The target was a helix-turn-helix family protein from Paraburkholderia.

Target sequence: MSASLKGPDPSTPLVSLRDVLAFNVRSYRVAKMLSQEQLGFAAGLDRTFVSQVERARVNVSVDNIERLAVALDVAGSDLLKVPHPE

Starting nanobody sequence: QVQLQESGGGLVQPGGSLRLSCAASGDVSSIFAIGWYRQSPGKQRELVATILYFGIRYHVYSVKGRFTISRENAKNAWYLQMNSLKPEDTGVYYCHALLSDGSESWGQGTQVTVSS

The two are predicted to dock like this:
Amino acid sequence: MSASLKGPDPSTPLVSLRDVLAFNVRSYRVAKMLSQEQLGFAAGLDRTFVSQVERARVNVSVDNIERLAVALDVAGSDLLKVPHPE
Amino acid sequence: QVQLQESGGGLVQPGGSLRLSCAASGDVSSIFAIGWYRQSPGKQRELVATILYFGIRYHVYSVKGRFTISRENAKNAWYLQMNSLKPEDTGVYYCHALLSDGSESWGQGTQVTVSS
């Protein structure tokens, strides 16, 4: 199956801040129709790191949160905000 | 599957306004994001704005402050309010649905023409 632009599961429990960051990074990336490789290129991060961020598998520095936010054209605070369904 | 139908396109003078509508039917509860894309002659289709099911909105830089994507919960309908229109905004505007399983649906498009 080729890679698709699949958003995060809306029912995923967001227990930690890593979970929140993972959910938001993936949500914004998919909303902009970017692959993990394209986001990595735009943020100056490799694709594997982006993948690990989106799976909540890595500690992400404040500087790397900023790089991701700039690449996604959002505020860094938007990446750390707990999403609320409408 | 989700079916999308756009409406609200037309001819408008520079500086004018239009409101595009996108009505969804079918498995609408599976919609993760609704987006508006546009395609000018000779160019690739480009994202204009998107709204996620939990209300987060994104507008590309060239339309920020002029266009607003919104949702009407009671009608499974989404809107693109376009103000301060410029000739550069001319194109066919498409509604796009990204479903939670990663599949996509597209509407047929509605023509927007900004000219005197």

Every structure and outcome described here was predicted by a model, and none was measured.

The first design combined F32Y and E104R. In the binder, Phe32 of CDR1 lay against target Gly7, Pro8 and Ser27, while Glu104 of CDR3 grazed target Met33. The modelled interaction got much stronger, and this became the parent sequence. Tyr32 touched target Gly7 and Val30 and hydrogen-bonded to the Pro8 backbone, while Arg104 brushed target Leu5 and Met33. Elsewhere, binder Leu47 met target Lys32, and binder Thr50 and Phe54 gained hydrogen bonds to the target backbone at Ala31 and Glu86, respectively. The added hydroxyl may have anchored the target's loop, though this design could not separate the two mutations.

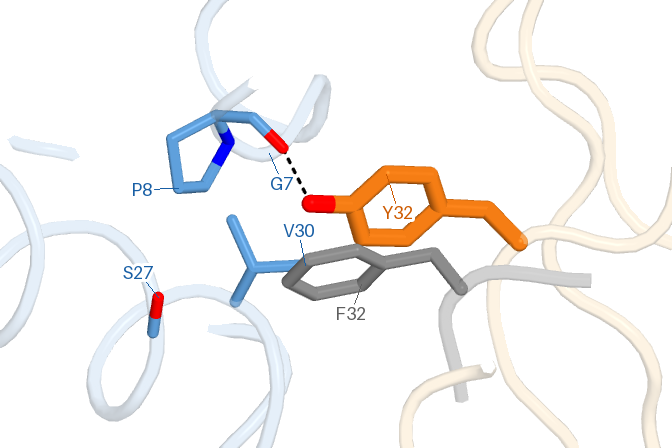
F32Y is shown with the old side chain gray, the new one orange, and target Gly7, Pro8, Ser27 and Val30 blue. Each close-up shows one of several predicted models, with close polar atoms joined by dashes; the description keeps to bonds found in a majority of the models.

Next came A33L, F54N and R104E. Phe54 in CDR2 rested on target Pro10 and Phe23, whereas binder Ala33 and Arg104 had only glancing contacts around target Met33. The combination was predicted to be severely damaging, and no reliable pose emerged. Losing an aromatic ring from a nonpolar patch was one plausible cause among the three changes.

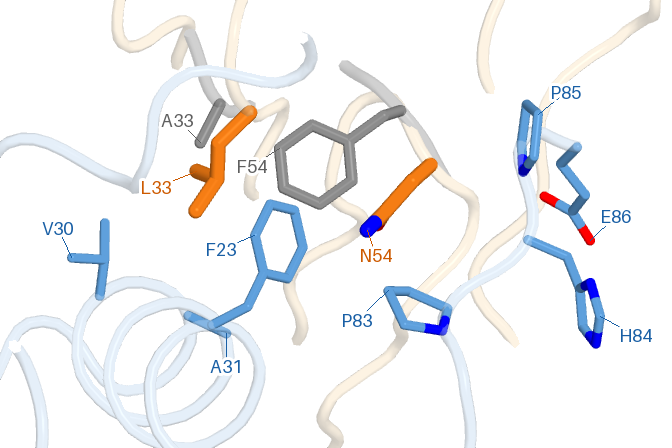
F54N and A33L are shown with target Phe23, Val30, Ala31 and Pro83 through Glu86.

G55H replaced a CDR2 glycine that just reached target Glu86. The modelled interaction weakened sharply, leaving the binder's placement uncertain. The loop may need glycine's backbone freedom or lack room for a ring.

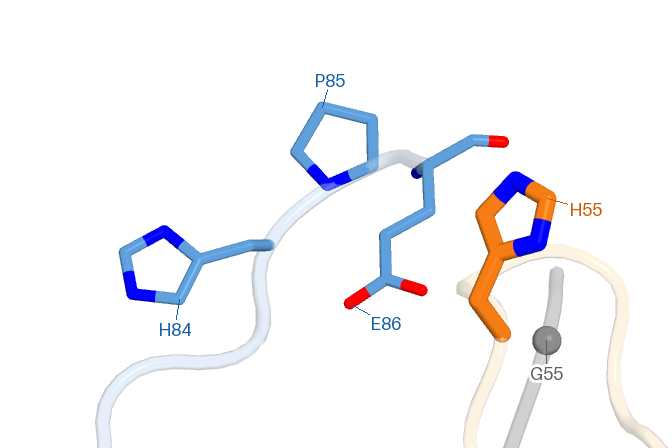
G55H appears beside target His84, Pro85 and Glu86.

L52T altered the CDR2 leucine seated on Ser27 and Ala31 of a target helix. It was predicted to be highly damaging, with no dependable structure. Threonine, shorter and more polar, probably covered that surface poorly.

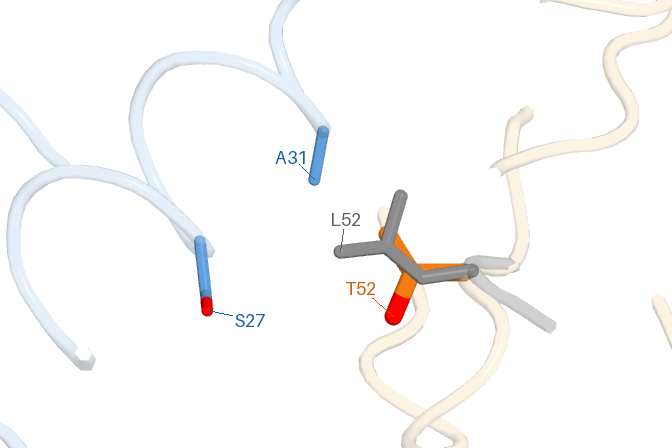
L52T is drawn with target Ser27 and Ala31.

I56E put a charge in CDR2 where isoleucine had leaned on target Tyr28. A far weaker modelled interaction followed, without a settled pose. Burying a carboxylate against an aromatic ring likely cost favorable contact with water and returned little.

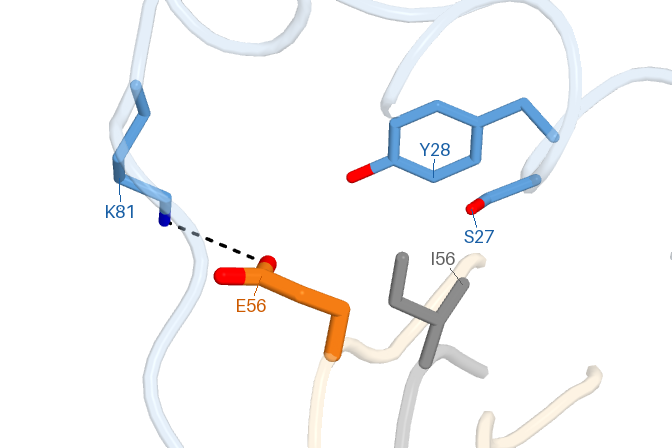
I56E is shown with target Ser27, Tyr28 and Lys81.

In CDR3, L98F enlarged a leucine that contacted target Met33. The mutation was predicted to be very damaging, and the complex could not be modelled with confidence. A rigid ring may not have fitted the leucine's space.

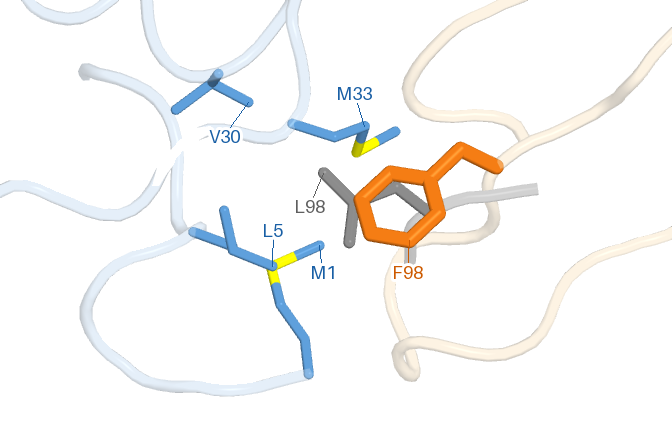
L98F appears with target Met1, Leu5, Val30 and Met33.

T50D changed the CDR2 threonine that both touched target Ala31 and hydrogen-bonded to its backbone. The modelled interaction became much weaker, with no trustworthy arrangement. Aspartate lacks threonine's methyl group and hydroxyl donor, so it probably served neither role.

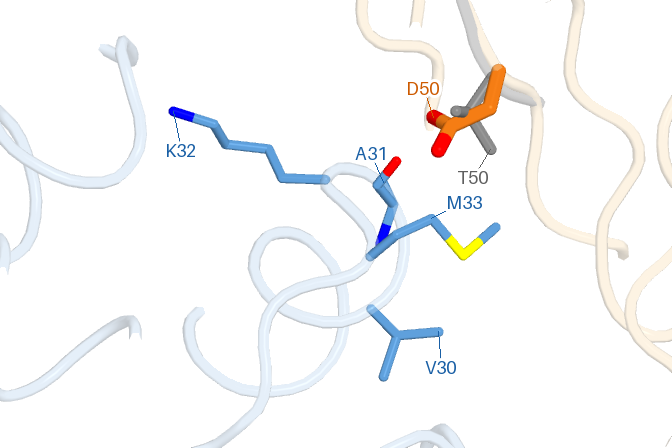
T50D is laid onto the parent's pose near target Val30 through Met33.

Y32T and T50L together replaced the binder residues that hydrogen-bonded to the target backbone at Pro8 and Ala31. The pair was predicted to be strongly damaging and gave no clear pose. Threonine was probably too short to stand in for tyrosine, and leucine has no hydroxyl, but either could have been responsible.

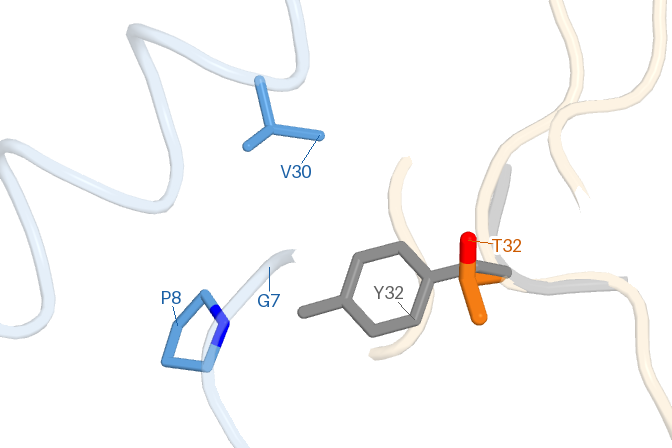
Y32T is laid onto the parent's pose near target Gly7, Pro8 and Val30.

L52M revisited the binder leucine on target Ser27 and Ala31. The modelled interaction got far weaker, and its geometry was uncertain. Since methionine is also nonpolar, leucine's branched shape seemed to matter as well as its hydrophobicity.

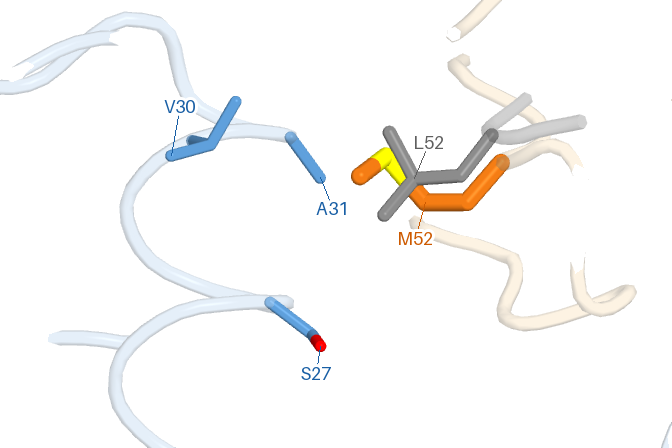
L52M is drawn with target Ser27, Val30 and Ala31.

Y32F removed only the hydroxyl from the binder tyrosine that touched target Gly7 and Val30 and bonded to the Pro8 backbone. This reversal was predicted to be severely damaging, leaving no reliable pose. It isolated the hydroxyl's importance in this parent sequence, most likely as a hydrogen-bond donor.

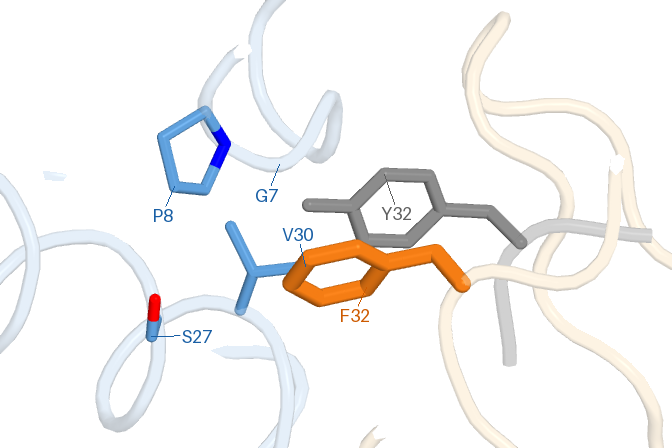
Y32F appears with target Gly7, Pro8, Ser27 and Val30.

Another design joined Y32R, F54M and D101Y. It replaced that same tyrosine, the binder's ring on target Pro10 and Phe23, and a CDR3 aspartate that skimmed target Lys6. The modelled interaction weakened greatly, and the binder could not be placed with confidence. Removing two aromatic contacts was a likely cause, though no mutation was tested alone.

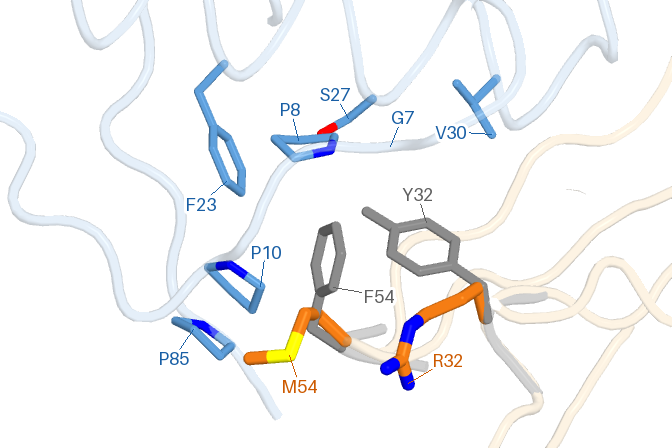
F54M and Y32R are laid onto the parent's pose near target residues including Pro8, Pro10, Phe23 and Val30.

F54K and R104P exchanged the binder's phenylalanine on target Pro10 and Phe23 and its arginine at the edge of target Leu5 and Met33. Together they were predicted to be very damaging, with no credible pose. Lysine's charge may have suited the nonpolar patch poorly, or proline may have distorted CDR3.

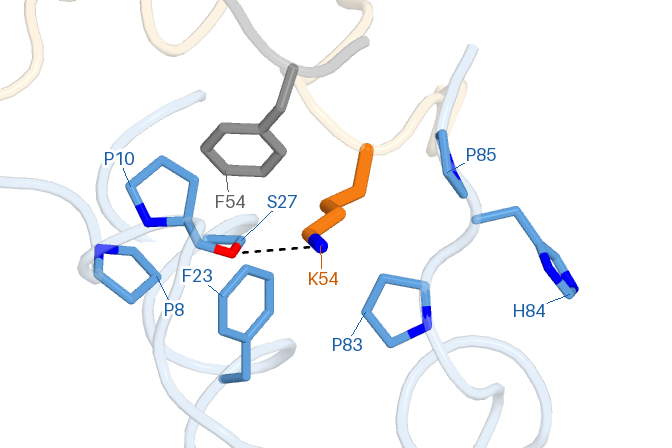
F54K is shown with target residues including Pro8, Pro10, Phe23 and Pro85.

Y53M replaced the CDR2 tyrosine lying on target Pro10. The modelled interaction got much weaker. Met53 still touched that proline, but binder Tyr32 lost target Val30, and binder Phe54 lost its backbone hydrogen bond to target Glu86. Aromatic rings stack well on proline, and this one may have kept its neighbors aligned.

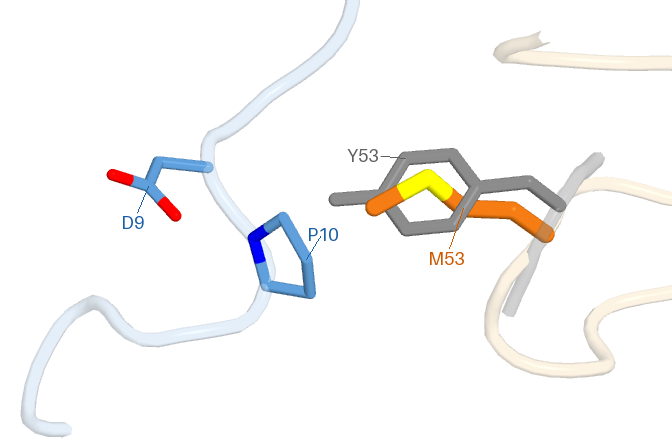
Y53M is drawn beside target Asp9 and Pro10.

L52V shortened the binder side chain facing target Ser27 and Ala31. It was predicted to be highly damaging and yielded no dependable structure. Taken with threonine and methionine, valine suggested that this position needed both leucine's reach and its shape.

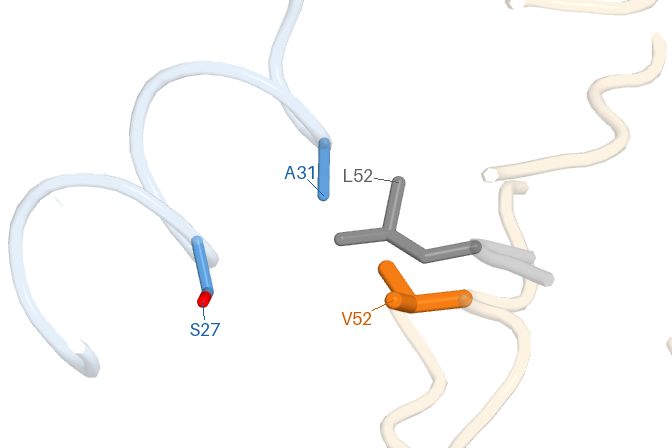
L52V appears with target Ser27 and Ala31.

I56F, R57K and Y58N changed consecutive CDR2 residues. Ile56 had touched target Tyr28, Arg57 had formed a salt bridge with target Glu86, and Tyr58 had rested on target Lys32 and Asp73. The set was predicted to be advantageous, and all three entered the parent sequence. Phe56 covered target Ser27 and Tyr28, and Asn58 also met that tyrosine. Lys57 only grazed target Glu86, which lost its backbone bond to binder Phe54. Broader packing by the new ring may have outweighed these losses, although its contribution was not isolated.

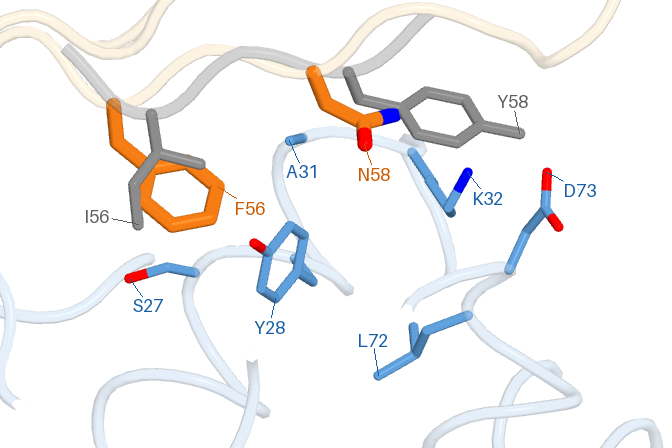
Y58N and I56F are shown with target Ser27, Tyr28, Ala31, Lys32, Leu72 and Asp73.

R104Q removed the charge from the CDR3 residue that lightly touched target Leu5 and Met33. The modelled interaction became far weaker, with no well-defined pose. Such faint contacts did not explain so large an effect.

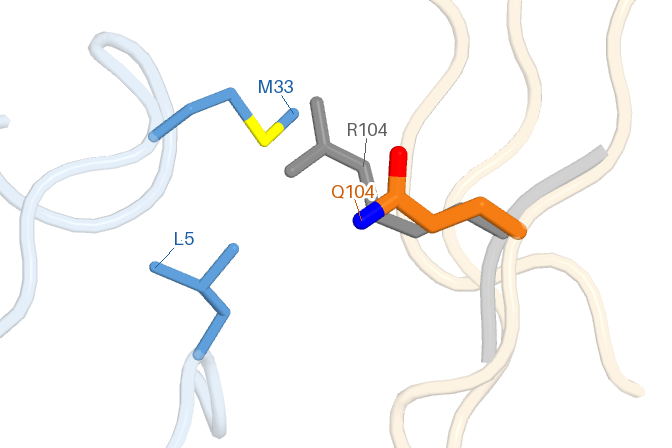
R104Q is laid onto the parent's pose near target Leu5 and Met33.

N58Y restored tyrosine where the binder's asparagine touched target Tyr28. The modelled interaction got stronger, and the mutation joined the parent sequence. Tyr58 contacted target Tyr28, Lys32 and Val74 and hydrogen-bonded to that lysine, probably spanning a surface too wide for asparagine. This implied that the earlier gain had come from I56F, R57K or both, despite Y58N.

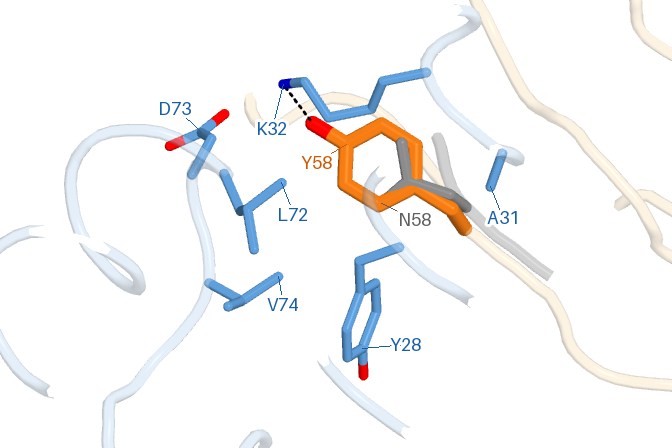
N58Y appears with target residues including Tyr28, Lys32 and Val74.

L98R put a long, charged side chain in place of the CDR3 leucine, which now lay on target Leu5 and Met33. It was predicted to be damaging and was not kept. Arg98 reached target Met1, Val30 and Met33 and hydrogen-bonded to the Val30 backbone. Meanwhile, binder Tyr32 gave up its packing on target Gly7 and Val30 and its bond to Pro8, instead touching target Lys6 and bonding to the Gly7 backbone. The new contacts apparently came at the expense of a more valuable anchor.

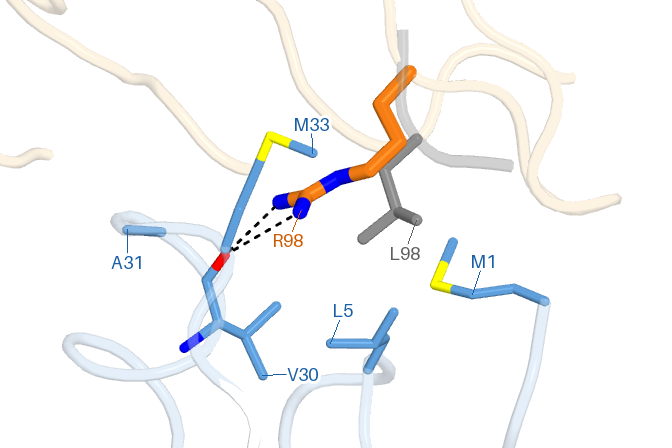
L98R is drawn with target Met1, Leu5, Val30, Ala31 and Met33.

The best design overall was the one produced by N58Y. It differed from the start by F32Y, I56F, R57K and E104R, and its modelled interaction was much stronger, with a confidently predicted interface.

Final sequence: QVQLQESGGGLVQPGGSLRLSCAASGDVSSIYAIGWYRQSPGKQRELVATILYFGFKYHVYSVKGRFTISRENAKNAWYLQMNSLKPEDTGVYYCHALLSDGSRSWGQGTQVTVSS

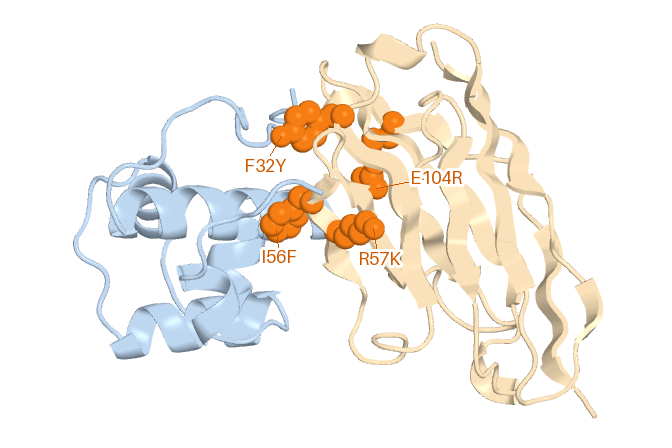
The whole final complex is shown with the target pale blue, the binder pale orange, and side chains that differ from the start as orange spheres.

The predictions favored a binder with closely fitted aromatic and nonpolar side chains in CDR2: Leu52 on target Ser27 and Ala31, Tyr53 on target Pro10, Phe54 on target Pro10 and Phe23, Phe56 on target Ser27 and Tyr28, and Tyr58 across target Tyr28, Lys32 and Val74. They also favored hydroxyl-bearing Tyr32 and Thr50 in the binder, bonded to the target backbone at Pro8 and Ala31. In CDR3, they preferred Leu98 and Arg104 beside target Met33, the arginine for unclear reasons. They disfavored reshaping binder Leu52, placing histidine at its Gly55, introducing acidic residues at its positions 50 or 56, and enlarging its Leu98, even when the larger side chain made new contacts.